The target is region 2 of a bacterial RNA polymerase sigma-70 family protein: MKNHYIDNKRFEEIILLYQQDPKTYEEDLVSLFDLLITNIIDSFRFKVDPDDARQECFTLVLKTVKNFKPRKGTAFNYFTTIIVNNLKLLYTREKKYNKKIENYIERKKDDFI

The starting design is a 92-residue minibinder: MEELEEAFELIDEFGDDNFEKLYAAAAAFGIKNMAGSGGPKNKKEFLEEVIEMIEDYKDLLKDFKDDDDDFEIPITKEELKEELKKLLERYD

Predicted complex (target, then binder):
Amino acid sequence: MKNHYIDNKRFEEIILLYQQDPKTYEEDLVSLFDLLITNIIDSFRFKVDPDDARQECFTLVLKTVKNFKPRKGTAFNYFTTIIVNNLKLLYTREKKYNKKIENYIERKKDDFI
Amino acid sequence: MEELEEAFELIDEFGDDNFEKLYAAAAAFGIKNMAGSGGPKNKKEFLEEVIEMIEDYKDLLKDFKDDDDDFEIPITKEELKEELKKLLERYD
Repeated sequence: MKNHYIDNKRFEEIILLYQQDPKTYEEDLVSLFDLLITNIIDSFRFKVDPDDARQECFTLVLKTVKNFKPRKGTAFNYFTTIIVNNLKLLYTREKKYNKKIENYIERKKDDFI
Repeated sequence: MEELEEAFELIDEFGDDNFEKLYAAAAAFGIKNMAGSGGPKNKKEFLEEVIEMIEDYKDLLKDFKDDDDDFEIPITKEELKEELKKLLERYD
């Protein structure tokens, strides 16, 4: 895959430009978020539905970027953290949901309803 | 190399629970991306950026840590150190 890596200086530049002129820089920002989300999903391999994960991560980063402020660390690290935490939360929710379904099925077997 | 030893010390400061491992894995991801993007030009610059990367994720860990660690993370501190040594060989 071509262009697997994200240059943080360009990433931060595009974020600032997007915040000033969203219509002009939206496509560039979406492309960078798409690459970042794809790379993280491929690297971390959480057992979640990848289409759901992508959609939820896109929604989150696009909401978060509107109020993003310069910080001591990099934007790359911040948005990586946001995405990774979201994937962990999605995994935990699916695991808890599957546990609830298992328990429900087990109770129904015992009840012979 | 002094910078490598500093990086290893910072890696060792991550705890052993899965939430801490998640952030060590995030640091590994970021280090791979930085090496691939062509930013650092030599071993010293690479290691200085690695140190800053790890410190940033330690700060982010403090901001985002919760007690929900019912998940699996495959990378260990020793694997992160070995990956760092491997990436370092790419620089003069």

The site is mostly helical. At its centre, the target offers a largely hydrophobic surface that includes Leu36, Ile40, Phe44, Phe76 and Val84. On one side lie loops carrying Tyr5, Ile6 and Arg71, and on the other are Phe46, Tyr91 and the positively charged Lys88 and Lys95.

The binder meets this site with its second helix (including Leu22, Phe29 and Asn33), its third helix (Asp56, Tyr57 and Leu60) and the acidic loop that follows. Every effect on binding described here comes from a computed assessment of modelled structures, with nothing measured in the lab. Each step applies one or two substitutions to the best design so far, and they are kept only if they improve on it.

## Step 1: S37A and D59Q

Together, S37A and D59Q are predicted to be tolerated. The binder's Ser37 only grazes the target's Tyr5, Ile6 and Asp7, as does alanine. Its Asp59 brushes the target's Lys72, while glutamine finds no lasting partner. Both positions seem too peripheral for these changes to matter.

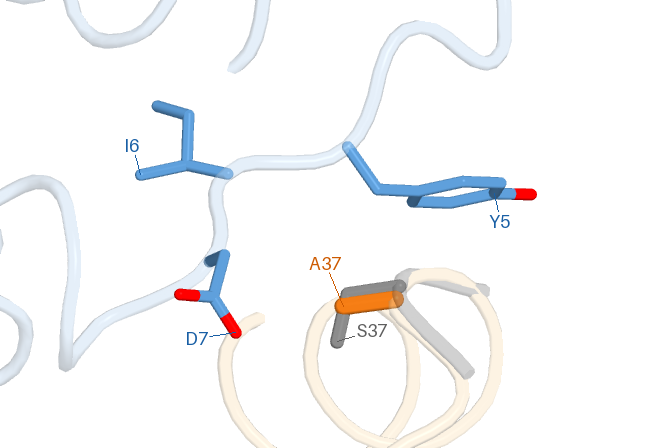
S37A beside the target's Tyr5, Ile6 and Asp7, with the old side chain gray, the new one orange and target residues blue. These views use one predicted model apiece and draw its polar contacts as dashes; the text counts only contacts that most of the models share.

## Step 2: D68G and I73T

With D68G and I73T, the modelled interaction stays about the same. The binder's loop gives up a backbone hydrogen bond to the target's Lys88 and packing against its Phe46. Neighbours may compensate: the salt bridge to that lysine passes from binder Asp66 to Asp67, and binder Pro74 settles against target Phe44.

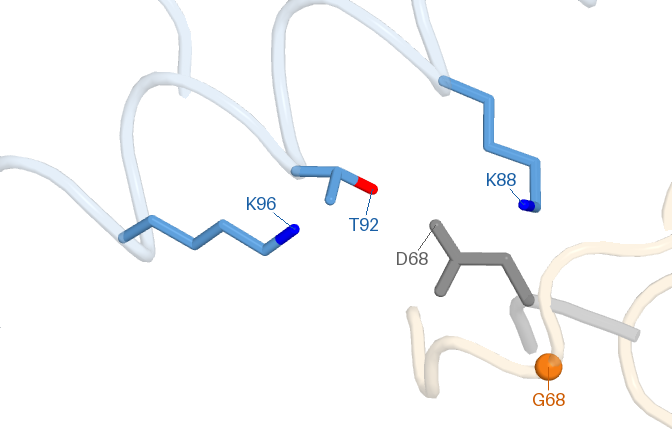
D68G near the target's Lys88, Thr92 and Lys96.

## Step 3: F19S

F19S is predicted to be tolerated, with no gain. The binder's Phe19 only skims the target's Asn85 and Lys88, and serine still skims the lysine. A ring so lightly engaged probably has little to lose.

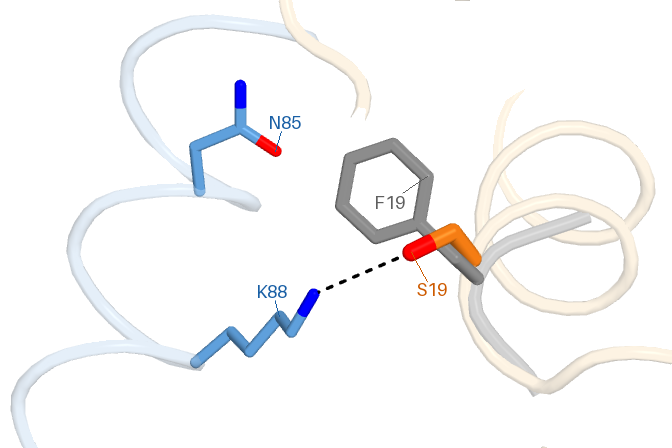
F19S near the target's Asn85 and Lys88.

## Step 4: Y57W and D59E

Combining Y57W and D59E makes the modelled interaction weaker. The binder's Tyr57 rests on the target's Asn77 and Thr80 and hydrogen-bonds to Asn77. Tryptophan keeps the packing but bonds to target Thr81 instead, while binder Glu59 makes no stable contact. The larger ring may unsettle its neighbours, since binder Asp56 and Phe64 each lose some packing, but the two substitutions cannot be separated.

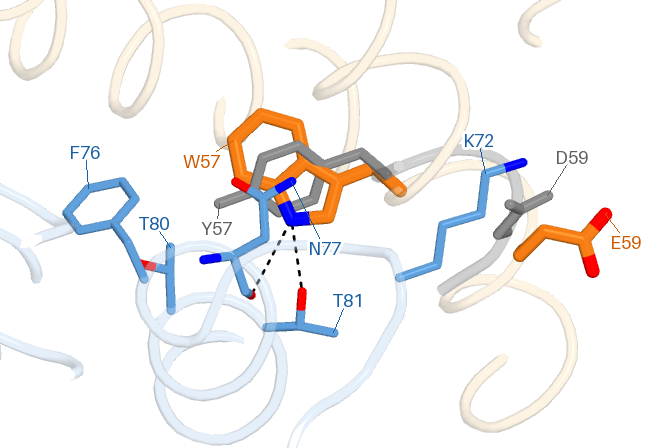
Y57W and D59E with the target's Lys72, Asn77, Thr80 and Thr81.

## Step 5: Y57R and E72Q

The pair Y57R and E72Q is predicted to be very damaging. Arginine hardly engages the target's Asn77 and Thr80, losing the tyrosine's packing and hydrogen bond. A flexible, charged chain is plausibly a poor substitute for a flat ring here. E72Q may contribute too, as it removes a negative charge and a faint contact with target Phe46.

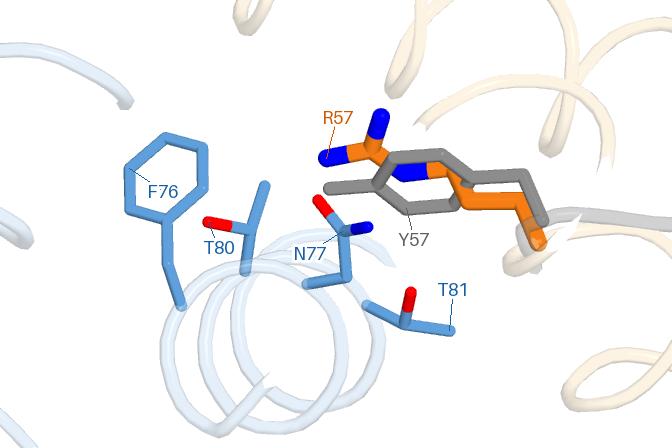
Y57R beside the target's Phe76, Asn77, Thr80 and Thr81.

## Step 6: G36Y and Y57F

With G36Y and Y57F, the modelled interaction gets stronger, and this becomes the best design so far. Where glycine scarcely reached the target's Tyr5, the binder's new Tyr36 packs against it. Binder Phe57 keeps a ring on the target's Asn77 and Thr80, without the hydroxyl that bonded to Asn77. The gain could come from the added aromatic contact, a better fit at position 57, or both.

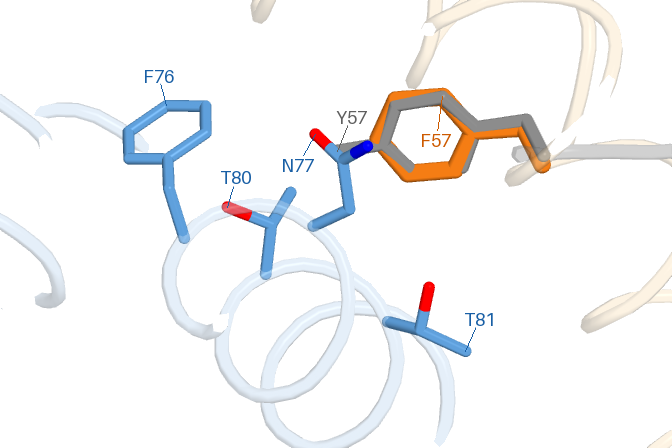
Y57F beside the target's Phe76, Asn77, Thr80 and Thr81.

## Step 7: N33Y

N33Y is predicted to be damaging. Like the binder's Asn33, tyrosine lies against the target's Tyr5, Ile6 and Phe76 and hydrogen-bonds to the Ile6 backbone. These unchanged contacts do not explain the decline.

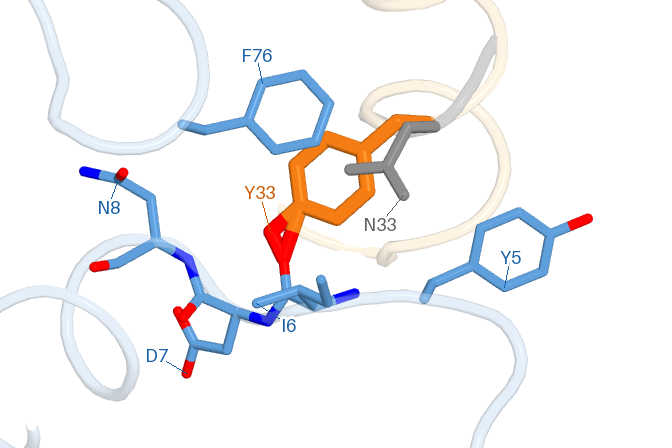
N33Y among the target's Tyr5, Ile6 and Phe76.

## Step 8: F29Y and N33Q

Introducing F29Y and N33Q weakens the modelled interaction. The binder's Phe29 sits in the hydrophobic centre of the site, and tyrosine there loses touch with the target's Leu36 and Ser43. Burying a hydroxyl without a partner is usually costly, which may be the trouble. Binder Gln33 retains the asparagine's contacts, but so did tyrosine in step 7, so it may share the blame.

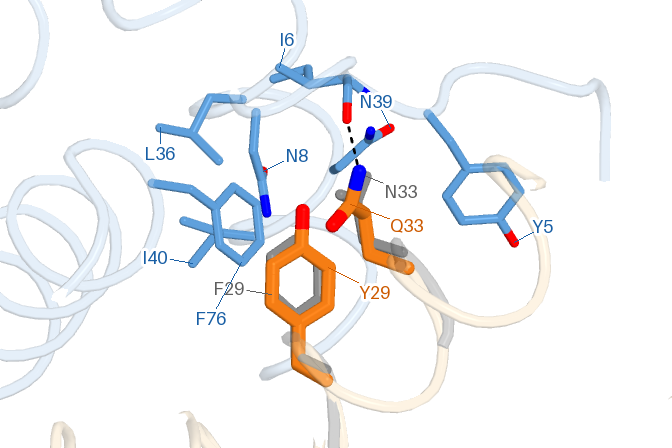
F29Y and N33Q with the target's Ile6, Leu36, Asn39, Ile40 and Phe76.

## Step 9: F71Y

F71Y is predicted to be advantageous, and it joins G36Y and Y57F in the best design so far. Either ring packs against the target's Phe46, Lys88 and Tyr91, but the surrounding loop changes its grip. Binder Asp67 takes over the salt bridge to target Lys88 from binder Asp66, binder Asp68 lets go, and binder Asp69 leans on target Tyr91. The added hydroxyl may therefore act indirectly, by favoring a different loop arrangement.

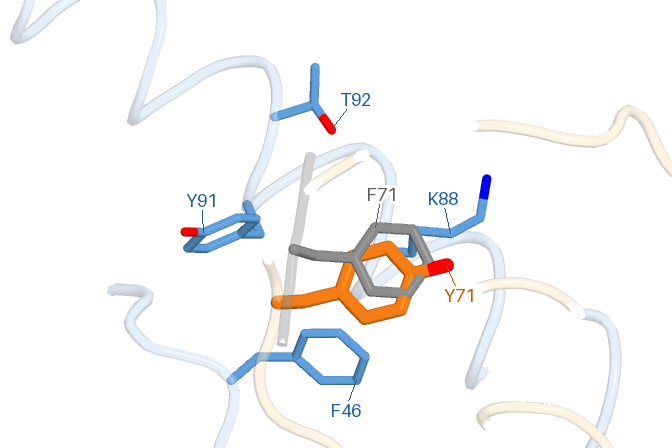
F71Y among the target's Phe46, Lys88, Tyr91 and Thr92.

## Step 10: F64Y

F64Y leaves the modelled interaction essentially unchanged and is not kept. The binder's ring stays on the target's Thr81 and Asn85 but parts from its Ile82. Those polar neighbours may accommodate a hydroxyl without rewarding it.

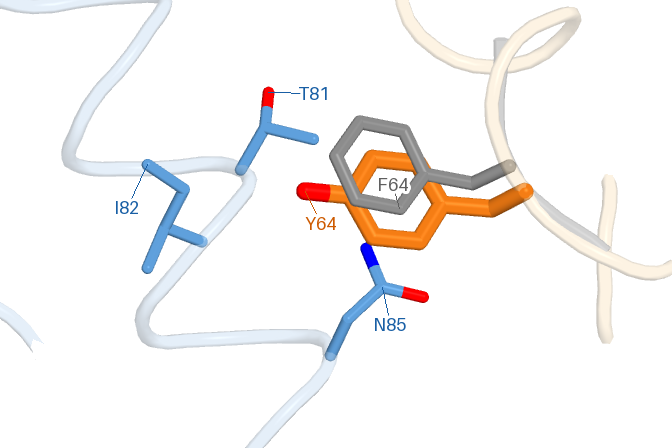
F64Y beside the target's Thr81, Ile82 and Asn85.

## Step 11: A26V and Y71S

With A26V and Y71S, the modelled interaction gets weaker. Valine packs against the target's Phe44 and Val84, where alanine only brushed Phe44. Serine, however, hardly reaches the target's Phe46, Lys88 and Tyr91. Losing the ring at binder position 71 probably outweighs anything valine adds.

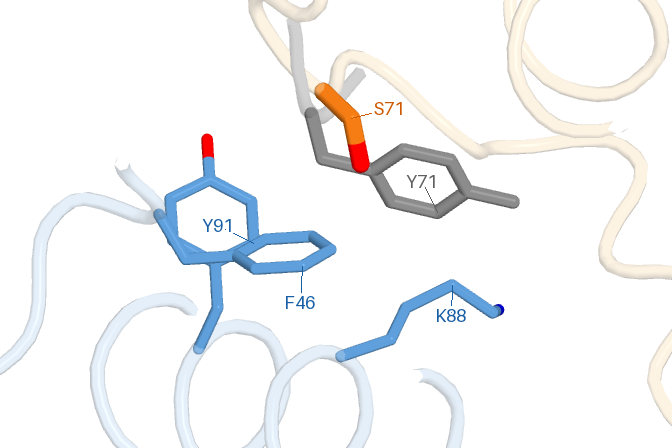
Y71S with the target's Phe46, Lys88 and Tyr91.

## Step 12: L22E and N33F

Together, L22E and N33F are predicted to be severely damaging. Glutamate forms a salt bridge with the target's Lys88 but abandons its Phe44 and Phe46, both of which leucine covered. Binder Phe33 reaches the target's Leu35 and Asn39 but loses the hydrogen bond to its Ile6 backbone. The whole binder shifts, suggesting that the new contacts cannot replace those that held it in position.

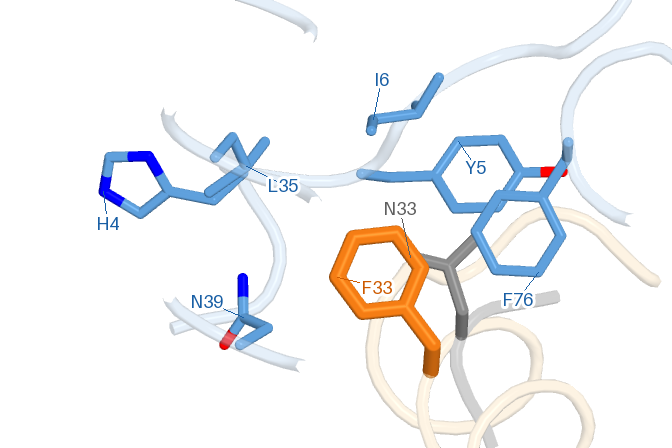
N33F among the target's Tyr5, Ile6, Leu35, Asn39 and Phe76.

## Step 13: D56T

D56T makes the modelled interaction weaker. The binder's Asp56 forms a salt bridge with the target's Arg71, rests against its Gly73, and hydrogen-bonds to its Asn77 and Thr74 backbone. Threonine keeps only packing on Asn77. This polar corner appears to favor a carboxylate, which offers both a charge and two oxygens to accept hydrogen bonds.

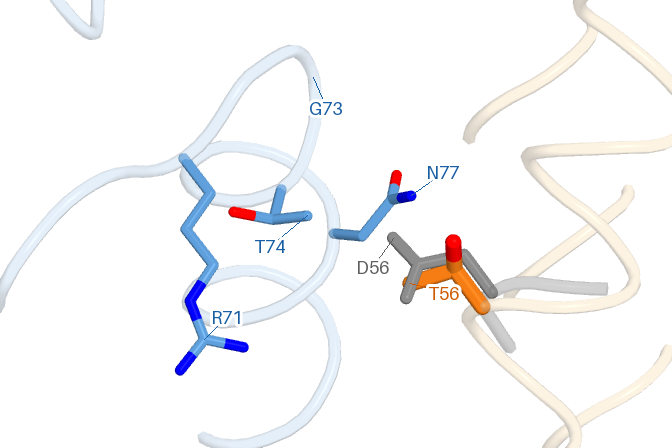
D56T with the target's Arg71, Gly73, Thr74 and Asn77.

## Step 14: F19E and E72R

After F19E and E72R, the modelled interaction is much weaker. The binder's Phe19, which by now packs against target Lys88, gives way to a glutamate that forms a salt bridge with it. Meanwhile, binder Asp67 loses its own bridge to that lysine. E72R also places a positive charge near the target's Lys47. Repulsion and a disturbed loop are both plausible causes.

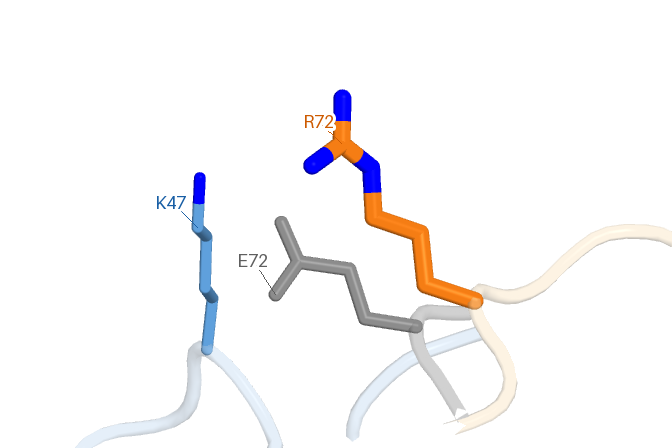
E72R near the target's Lys47.

## Step 15: E72L

E72L is predicted to be highly damaging. The binder's Glu72 only grazes the target's Phe44 and Lys47, whereas leucine packs against its Phe46. Yet binder Phe19 and Asp67 both lose hold of target Lys88. The glutamate may matter through longer-range attraction or by shaping the loop, despite making so little direct contact.

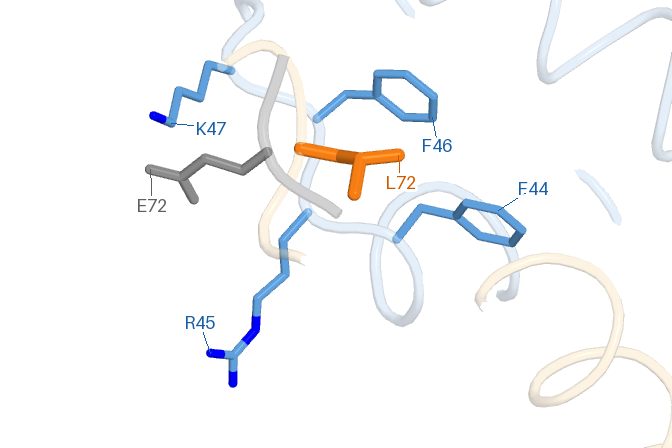
E72L beside the target's Phe44, Arg45, Phe46 and Lys47.

## Step 16: Y71W

With Y71W, the modelled interaction gets far weaker. Tryptophan stays against the target's Lys88 and Tyr91 but leaves its Phe46, and the binder's Asp67 salt bridge disappears. The double ring may be too bulky for the loop arrangement that tyrosine supports.

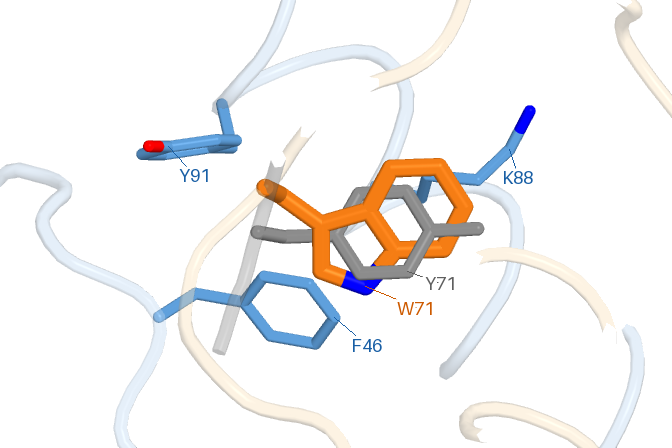
Y71W with the target's Phe46, Lys88 and Tyr91.

## Step 17: Y71Q

Y71Q is predicted to be very damaging. Glutamine keeps contact with the target's Phe46 and Tyr91 but not its Lys88. The salt bridge to that lysine reverts from binder Asp67 to Asp66, and binder Asp69 stops packing on target Tyr91. A polar tip apparently cannot stand in for the ring's flat surface.

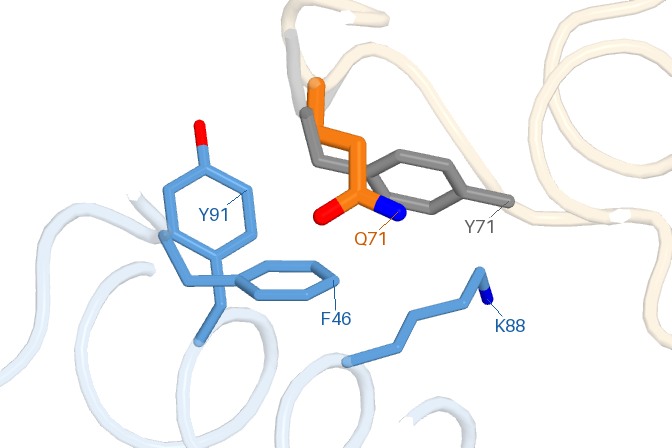
Y71Q with the target's Phe46, Lys88 and Tyr91.

## Step 18: F19R

F19R is predicted to be tolerated, though it brings no gain and is not kept. Arginine gives up the phenylalanine's packing on target Lys88 and finds no steady replacement. As in step 3, the ring at binder position 19 looks dispensable.

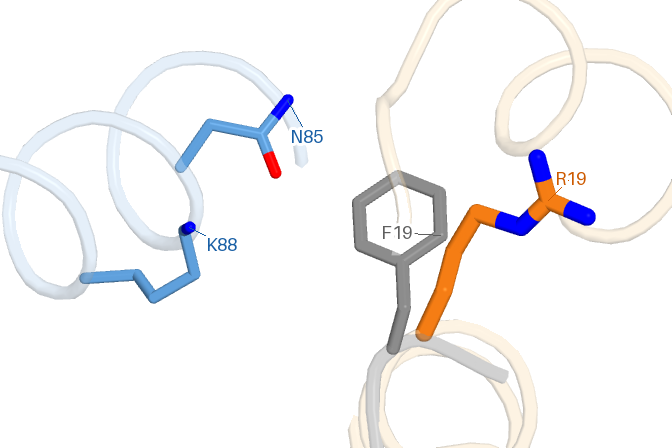
F19R near the target's Asn85 and Lys88.

## What this target wants

The best design overall carries G36Y, Y57F and F71Y. Its interface is confidently predicted, and its modelled interaction is stronger than the starting design's.

Its sequence is: MEELEEAFELIDEFGDDNFEKLYAAAAAFGIKNMAYSGGPKNKKEFLEEVIEMIEDFKDLLKDFKDDDDDYEIPITKEELKEELKKLLERYD

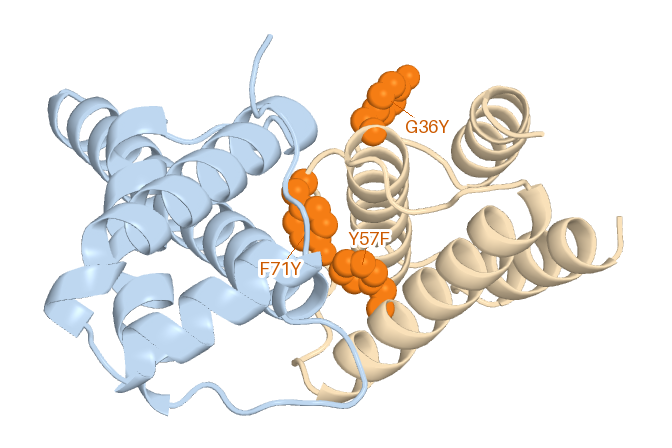
The final complex, with the target pale blue, the binder pale orange and the side chains from G36Y, Y57F and F71Y as orange spheres.

The predictions favor a hydrophobic centre held between polar anchors. The binder's Leu22 and Phe29 cover the surface around target Phe44, its compact Asn33 bonds to the backbone of target Ile6, and its Asp56 pairs with target Arg71. Around them, single aromatic rings fare best: tyrosine at binder position 71, and Tyr36 with Phe57, whose benefit is seen only as a pair.

The predictions also favor an acidic binder loop, with Asp67 facing target Lys88, Asp69 and Asp70 facing target Lys95, and Glu72 near target Lys47. Several of the largest predicted losses coincide with losing the Asp67 bridge, although gaining it in step 2 brings no net improvement. Binder positions 19, 37 and 64 appear more forgiving.

The changes to avoid are larger side chains at binder position 33, removal of the carboxylate at 56 or 72, and tryptophan or a ringless residue at 71. Added polarity at 22 or 29 and tryptophan or arginine at 57 also look unfavorable, though that evidence comes only from paired substitutions.